# Mutating a nanobody against an HPr domain-containing protein

The target is an HPr domain-containing protein from Alphaproteobacteria.

Target sequence: MSDTQPTGSPNAQGADGPLTRELQIVNKKGLHARASAKFVQCVERFQSQVTVTRANETVGGTSIMGLMMLAAAPGTTITVVAKGKDAAQAMDAIAALVSGRFGEEE

Starting nanobody, numbered sequentially along the chain: QVQLVESGGGLAKPGGSLRLSCVATGTISSLNIMGWYRQAPGKDRELVAEIISGGITDYADSVKGRFTISRDDAKNAVYLQMSDLKSEDTAVYYCNILALLRGRRGRKLYDYWGQGTRVTVSS

The predicted pose of the binder on its target:
Amino acid sequence: MSDTQPTGSPNAQGADGPLTRELQIVNKKGLHARASAKFVQCVERFQSQVTVTRANETVGGTSIMGLMMLAAAPGTTITVVAKGKDAAQAMDAIAALVSGRFGEEE
Amino acid sequence: QVQLVESGGGLAKPGGSLRLSCVATGTISSLNIMGWYRQAPGKDRELVAEIISGGITDYADSVKGRFTISRDDAKNAVYLQMSDLKSEDTAVYYCNILALLRGRRGRKLYDYWGQGTRVTVSS
Repeated sequence: MSDTQPTGSPNAQGADGPLTRELQIVNKKGLHARASAKFVQCVERFQSQVTVTRANETVGGTSIMGLMMLAAAPGTTITVVAKGKDAAQAMDAIAALVSGRFGEEE
Repeated sequence: QVQLVESGGGLAKPGGSLRLSCVATGTISSLNIMGWYRQAPGKDRELVAEIISGGITDYADSVKGRFTISRDDAKNAVYLQMSDLKSEDTAVYYCNILALLRGRRGRKLYDYWGQGTRVTVSS
């Protein structure tokens, strides 16, 4: 049994997390270099710690090379965990970036 | 202030080769993504190839096996070796550097583009 997130509950009294979401990759190139850089810029606007997991590999949300090495192709799902004072805002921004195709046309 | 100077474009025959070069002047961060994009008339700009500071590369499917991207960090330069050229490779090729620089709230992306160099492939 994992105890990393025993409750899984969002912030009952604040936005500190940890919050977990599964996000589907929808841009054609997936987590390629430009998309990974945009992910990092998004995460670094916040004070929360962010990790990203795919296929049992976990990387920091501020590591462009780590994100690229996850090899998240279109249609695959990444698991994002955010913890900190603004975890809810960070998660909302990350989800919007991913669902918006990292600002890519396709 | 960063400026990108492209060179190496021109006219080639099908099956021929060209080597594009792009040199950045000014200060860029040690962490950056260098790349080549191309735009044919009436079409959207598309990624051709990119290379991150750690040497990881990515290529458009249409150029895989024919084009090779490389970088020289000492010169802040990126190169595109184009081989087995085809008529559909005809386009203006743009050098791009996407740099992460420390800003007030974490790293910020700065997106630098060259003026473009024309590549024409025709018989």

Every structure and effect described here is computed, with each verdict resting on a predicted model of the interface rather than on an experiment.

## CDR2 and CDR3 on the target's helices

Design 1 makes the mutations I52V in the nanobody's CDR2 and D111E in CDR3, and is predicted to bind more tightly. Ile52 sat against target Ile64, Met65 and Met68, whereas the smaller valine only grazes Ala33 and Met68. Glu111 keeps the aspartate's salt bridge to target Arg34, while nanobody Glu50 loses its hydrogen bond to the backbone of target Ala33. The longer acid may reach Arg34 more comfortably, but the contacts show no clear source of the gain. This design becomes the template, the best so far and the basis for further mutations.

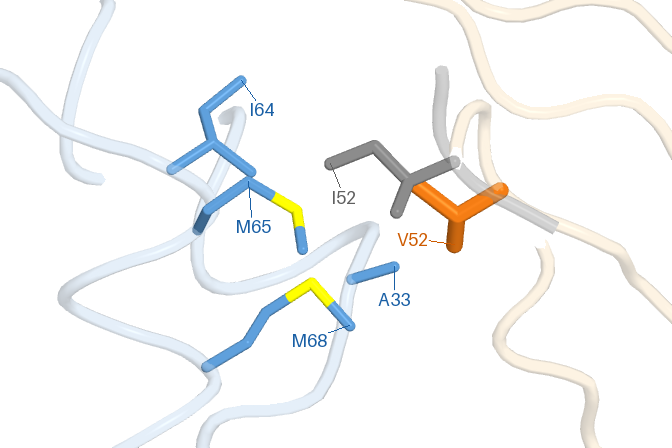
I52V near target Ala33, Ile64, Met65 and Met68, with the old side chain in gray, the new one in orange and target residues in blue. Throughout, dashed lines are the polar contacts of just the one model drawn; the text counts only contacts that most of the models share.

Design 2 introduces R105Y and G106R in CDR3, and the predicted effect is strongly negative. In the template, Arg105 rests against target Arg45 and hydrogen-bonds to its backbone, and Gly106 skims Glu44. The mutant has no reliable modelled position on the target, so its contacts are unknown. Tyrosine may be unable to reproduce the hydrogen bond, or arginine may crowd the space beside Glu44. Neither is kept.

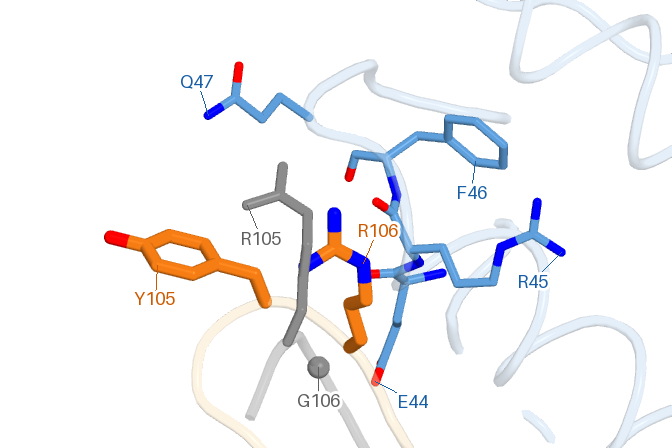
R105Y and G106R overlaid on the template's pose, beside target Glu44, Arg45, Phe46 and Gln47.

Design 3 combines the reversion V52I with R107K and K108W in CDR3, and is predicted to bind far worse. Arg107 normally lies along target Glu44, engaging it through a salt bridge and a backbone hydrogen bond, and also bonds to the backbone of Thr62. Lys108 merely brushes Gln41. No convincing complex emerges. Lysine keeps arginine's charge but lacks its branched array of hydrogen-bond donors, which may matter, although the bulky tryptophan and restored isoleucine could contribute. The template stands.

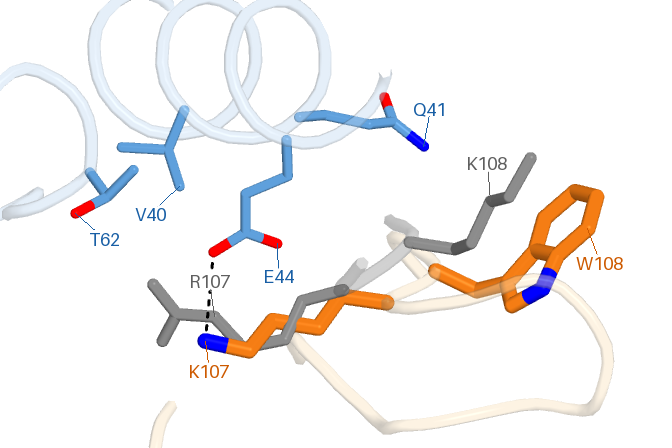
R107K and K108W with target Val40, Gln41, Glu44 and Thr62.

Design 4 pairs I56L and D58E in CDR2, and is predicted to be tolerated, with essentially no change in binding. Leu56 touches target Met65 and Met68, just as isoleucine did. Glu58 gives up the aspartate's salt bridge to target Lys29 and settles against His32 and Met68, while nanobody Arg107 loses its bond to target Thr62. The gains and losses may roughly cancel, and the pair is not adopted.

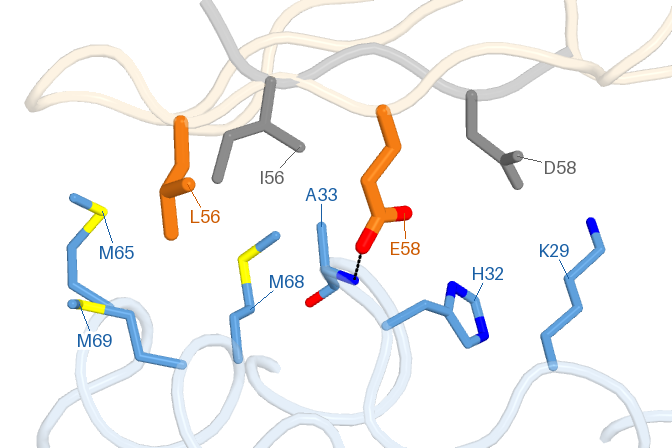
I56L and D58E among target Lys29, His32, Ala33, Met65, Met68 and Met69.

## Around target Arg34, Gln41 and Glu44

With R105N, R107D and the reversion E111D, all in CDR3, design 5 is predicted to bind much more weakly. Its placement is too uncertain to read contacts from. Aspartate at 107 replaces the salt-bridge partner of target Glu44 with a like charge, a plausible source of repulsion. Asn105 may be too short to reach the backbone of target Arg45, and Asp111 shortens the acid that meets Arg34. All three are discarded.

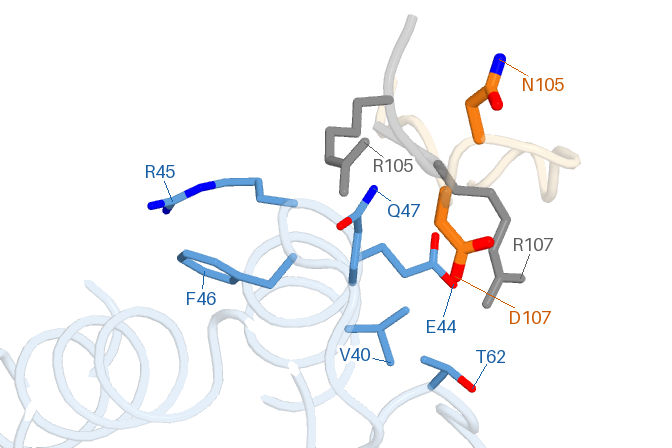
R107D and R105N overlaid on the template's pose, near target Val40, Glu44, Arg45 and Thr62.

Design 6 carries L98A, L100T and E111R in CDR3, a combination predicted to be severely damaging. Leu98 lies against target Arg34, Leu100 against Ile64, and Glu111 pairs with the charge of Arg34. The mutant finds no dependable binding position. Shrinking both leucines probably removes hydrophobic cover, and Arg111 would face another positive charge, but these effects cannot be separated. The template is unchanged.

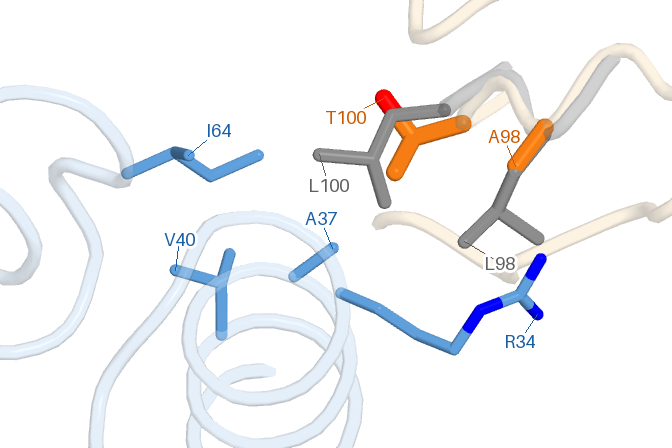
L98A and L100T overlaid on the template's pose, with target Arg34, Ala37, Val40 and Ile64.

In design 7, V52I and D58Q in CDR2 join L109Q in CDR3, and the set is predicted to diminish binding sharply. Leu109 lies across target Ala37, Lys38 and Gln41, with its backbone hydrogen-bonded to Gln41. The new arrangement is unresolved, but polar glutamine probably suits this helical surface less well. Gln58 also lacks the charge that paired with target Lys29, though design 4 tolerates losing that bridge. None of these mutations is retained.

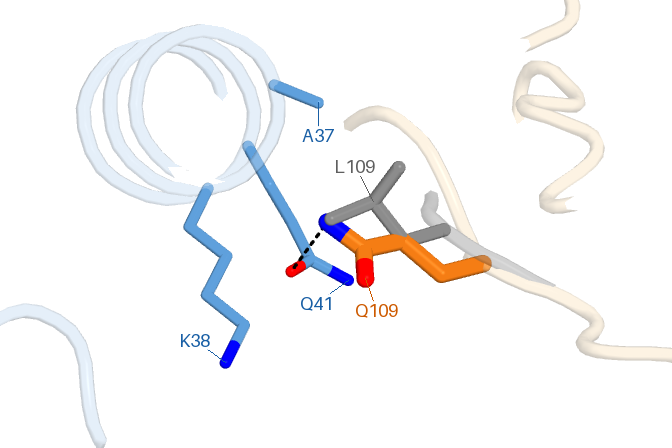
L109Q against target Ala37, Lys38 and Gln41.

For design 8, which combines D58E with N96Y and G106N in CDR3, the predicted effect is heavily negative, and no trustworthy complex is obtained. Since design 4 accommodates Glu58, suspicion falls on the other mutations. Asn96 hydrogen-bonds to target Arg34, where a tyrosine ring may not fit, and Asn106 adds a side chain close to Glu44. The design is set aside.

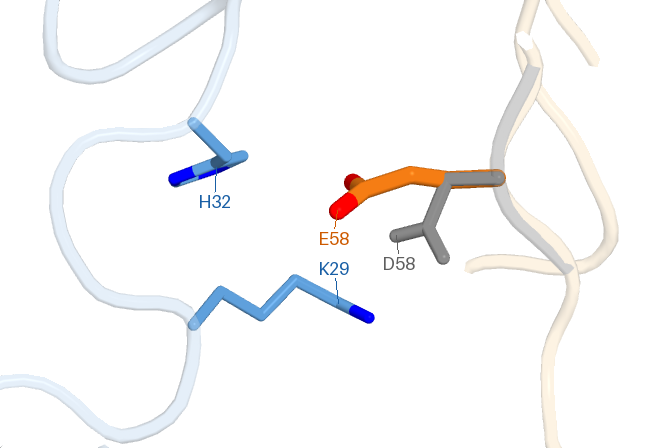
D58E overlaid on the template's pose, near target Lys29 and His32.

Design 9, with I33M in CDR1 and E111W in CDR3, is predicted to bind far more weakly. Nanobody Ile33 ordinarily fits against target Ala33, and Glu111 neutralizes target Arg34. The mutant cannot be placed with confidence. Tryptophan cannot form the salt bridge, and long, flexible methionine may match the small alanine less neatly than isoleucine does. Both are dropped.

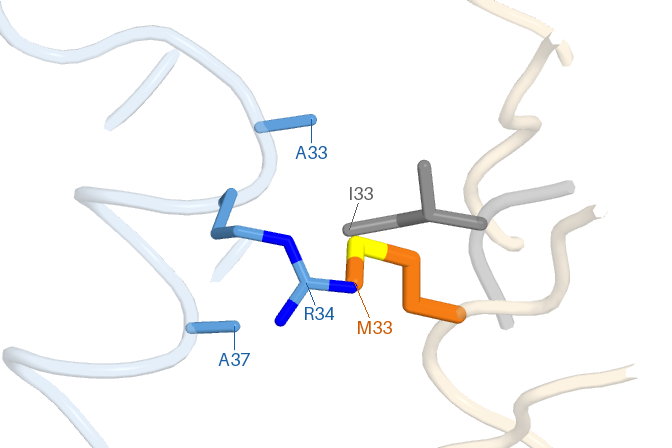
I33M beside target Ala33, Arg34 and Ala37.

## The target's methionine patch and the flanking loops

Design 10 brings together S29A in CDR1, D58E in CDR2 and L101V in CDR3, and is predicted to be advantageous. Positions 29 and 101 make no consistent contact with the target before or after mutation. Glu58 again abandons target Lys29, here leaning on Met68, which its extra methylene may help it reach. The other mutations could act through loop shape, so none can be credited alone. All three enter the new template.

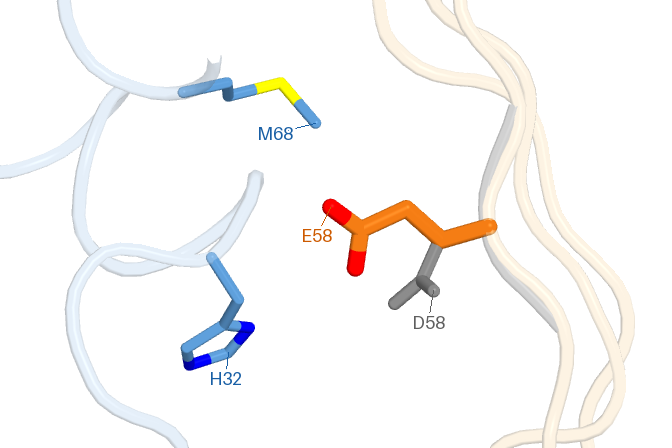
D58E near target His32 and Met68, with the previous nanobody overlaid on the new pose.

Design 11 makes I56L alone and is predicted to boost binding. In the current template, Ile56 of CDR2 touches only target Met65, while leucine reaches both Met65 and Met68. Branching farther from the backbone seems to let it cover more of this hydrophobic patch. Design 4 contained the same mutation without a net gain, but there isoleucine already reached both methionines, so the benefit appears to depend on context. Leu56 joins the template.

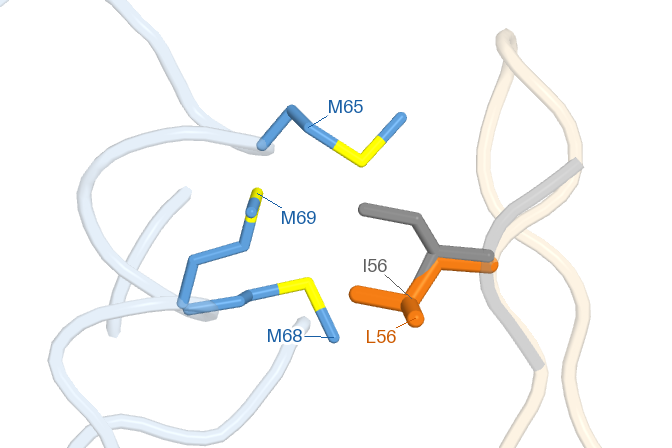
I56L facing target Met65, Met68 and Met69.

Design 12 applies G54N in CDR2 and G106A in CDR3, and is predicted to bind much worse. Gly54 lightly touches target Met65, as Gly106 does Glu44, and without them the modelled complex is unreliable. Glycine permits close approaches and backbone turns that other residues resist, and either loop might depend on that freedom. The template keeps both glycines.

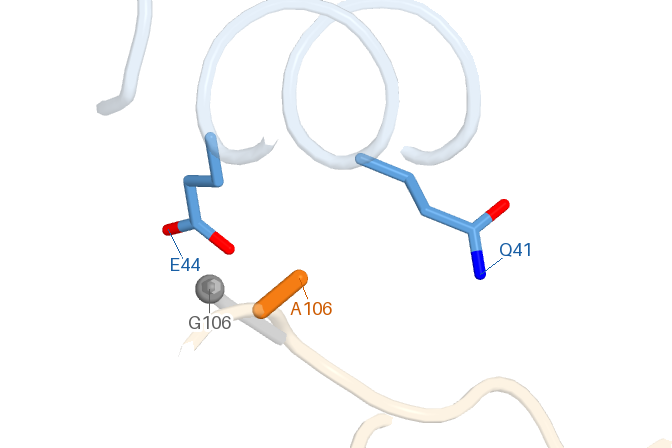
G106A next to target Gln41 and Glu44.

The mutations of design 13, E50F in CDR2 and R107E in CDR3, are predicted to be highly damaging. Glu50 sits against target Ala33, where a phenyl ring may be too large, and Glu107 would confront target Glu44 with a negative charge in place of a salt bridge. No credible binding mode is available to confirm either explanation, and the pair is rejected.

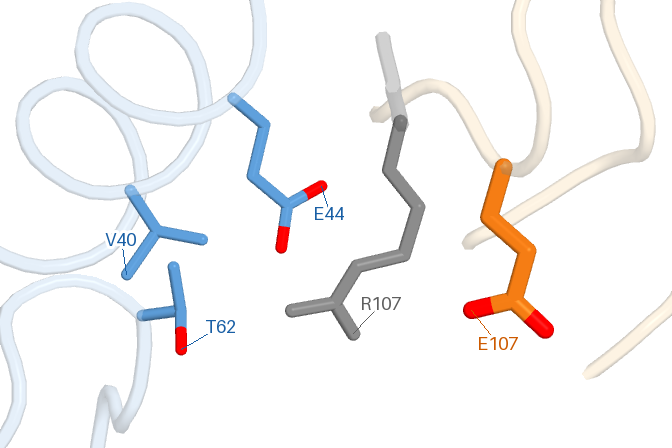
R107E overlaid on the template's pose, with target Val40, Glu44 and Thr62.

## CDR1 and CDR3 along the target's helices

Design 14 changes only CDR1, through I33N, and is predicted to diminish binding greatly. Isoleucine presented a hydrocarbon surface to target Ala33, and with asparagine the nanobody has no well-defined place on the target. Because this mutation stands alone, it shows how sensitive the position is. An alanine methyl group offers an amide no hydrogen-bond partner, which probably makes the polar residue costly to bury. Ile33 stays.

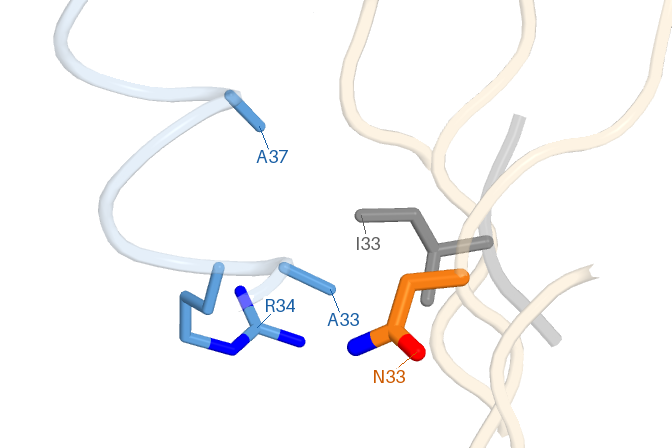
I33N with target Ala33, Arg34 and Ala37.

Design 15 tests L98V in CDR3, and the predicted effect is markedly negative. Leu98 presses against target Arg34, but the shorter valine scarcely reaches it. Arginine has a long nonpolar stem as well as a charged tip, and covering it apparently takes leucine's length. This fits the result for Ala98 in design 6, and leucine is retained.

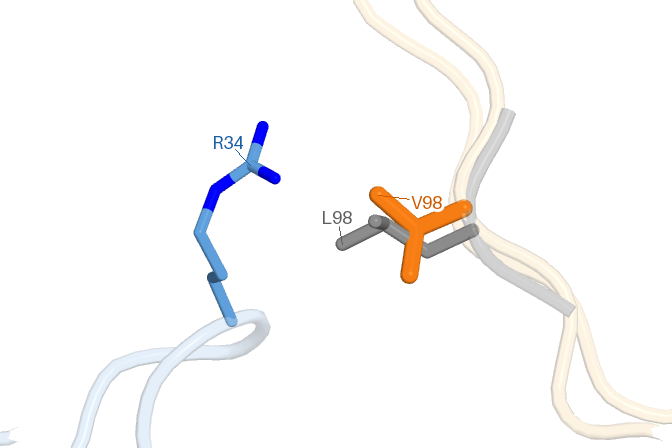
L98V opposite target Arg34.

Design 16 combines L31D in CDR1 with R102P in CDR3, and is predicted to bind better. Leu31 touched target Ile64 in the starting design but has no steady contact in the template, and Asp31 only brushes that residue. Neither arginine nor proline at 102 engages the target consistently. The contacts do not explain the gain, though proline might stiffen CDR3 in a useful shape. This design becomes the template.

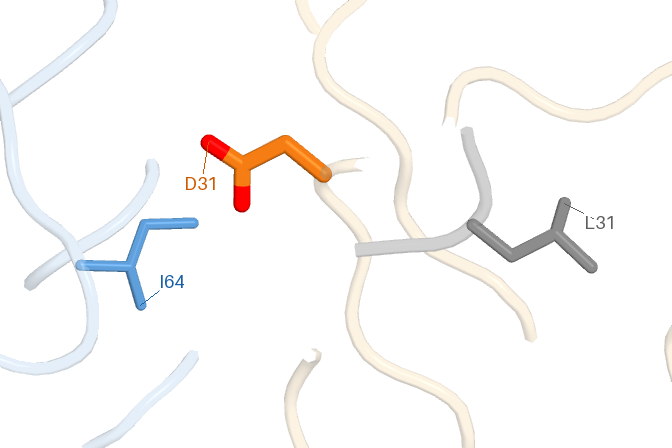
L31D near target Ile64, with the previous nanobody overlaid on the new pose.

With I33P in CDR1, design 17 is predicted to bind far less tightly. Proline keeps the contact with target Ala33 and adds Ile64, and nanobody Glu50 regains its hydrogen bond to the Ala33 backbone. However, nanobody Leu56 leaves target Met65, and Glu58 loses both its contact with His32 and the hydrogen bond it makes to the Ala33 backbone in the template. The rigid ring may shift how neighboring CDR2 sits, suggesting that position 33 needs isoleucine's shape as well as its hydrophobicity. The mutation is not kept.

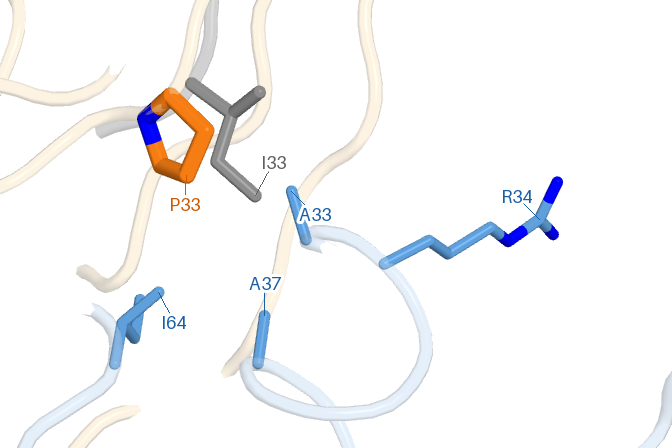
I33P among target Ala33, Arg34, Ala37 and Ile64.

Design 18 makes G106T in CDR3 and is predicted to bind more weakly. Threonine grazes target Arg45 as well as Glu44, but the adjacent nanobody Arg107 loses its backbone hydrogen bond and close packing with Glu44. A side chain at 106 probably disturbs the loop's fit, consistent with the outcomes of the designs carrying arginine, asparagine or alanine there. Gly106 remains.

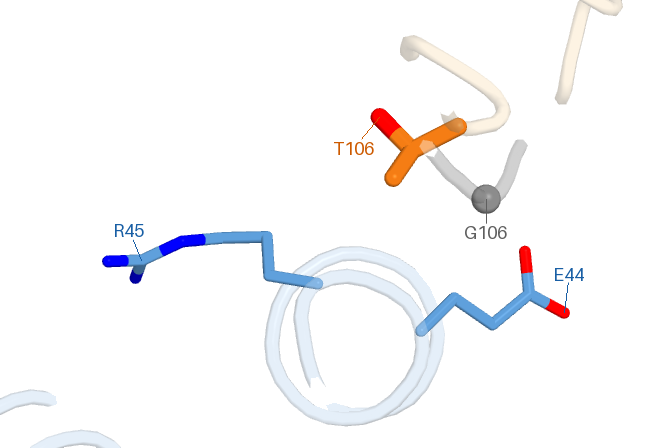
G106T beside target Glu44 and Arg45.

## What the target wants from a binder

The best overall is design 16, which carries S29A, L31D, I52V, I56L, D58E, L101V, R102P and D111E. It has a confidently modelled interface and is predicted to bind far more tightly than the starting nanobody.

Final sequence: QVQLVESGGGLAKPGGSLRLSCVATGTIASDNIMGWYRQAPGKDRELVAEIVSGGLTEYADSVKGRFTISRDDAKNAVYLQMSDLKSEDTAVYYCNILALVPGRRGRKLYEYWGQGTRVTVSS

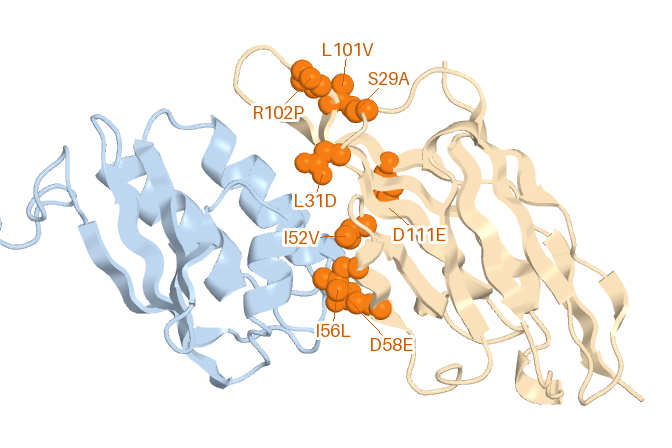
The final complex, with the target in pale blue, the nanobody in pale orange and side chains that differ from the start as orange spheres.

The predictions favor surrounding target Arg34 with an acid at nanobody position 111, hydrogen-bonding partners at Tyr37 in the framework and Asn96, and a full-length leucine at 98. Toward target Glu44 and Arg45, they favor arginines at 107 and 105 with glycine between them, although the arginines are only ever changed alongside other residues.

The nonpolar surfaces are best matched in the models by aliphatic side chains of suitable shape: Ile33 on target Ala33, Val52 on Met68, Leu56 on Met65 and Met68, Leu100 on Val40 and Ile64, and Leu109 across Ala37, Lys38 and Gln41. Glu58 rests on target His32 and Met68 and bonds to the Ala33 backbone, while the salt bridge to Lys29 appears dispensable.

The clearest predicted liabilities are asparagine or proline at 33, a shorter side chain at 98 and a replacement for Gly106. Combined mutations also argue, less directly, against an acid facing target Glu44, a basic residue facing Arg34, and bulky aromatics at 50, 96 or 111.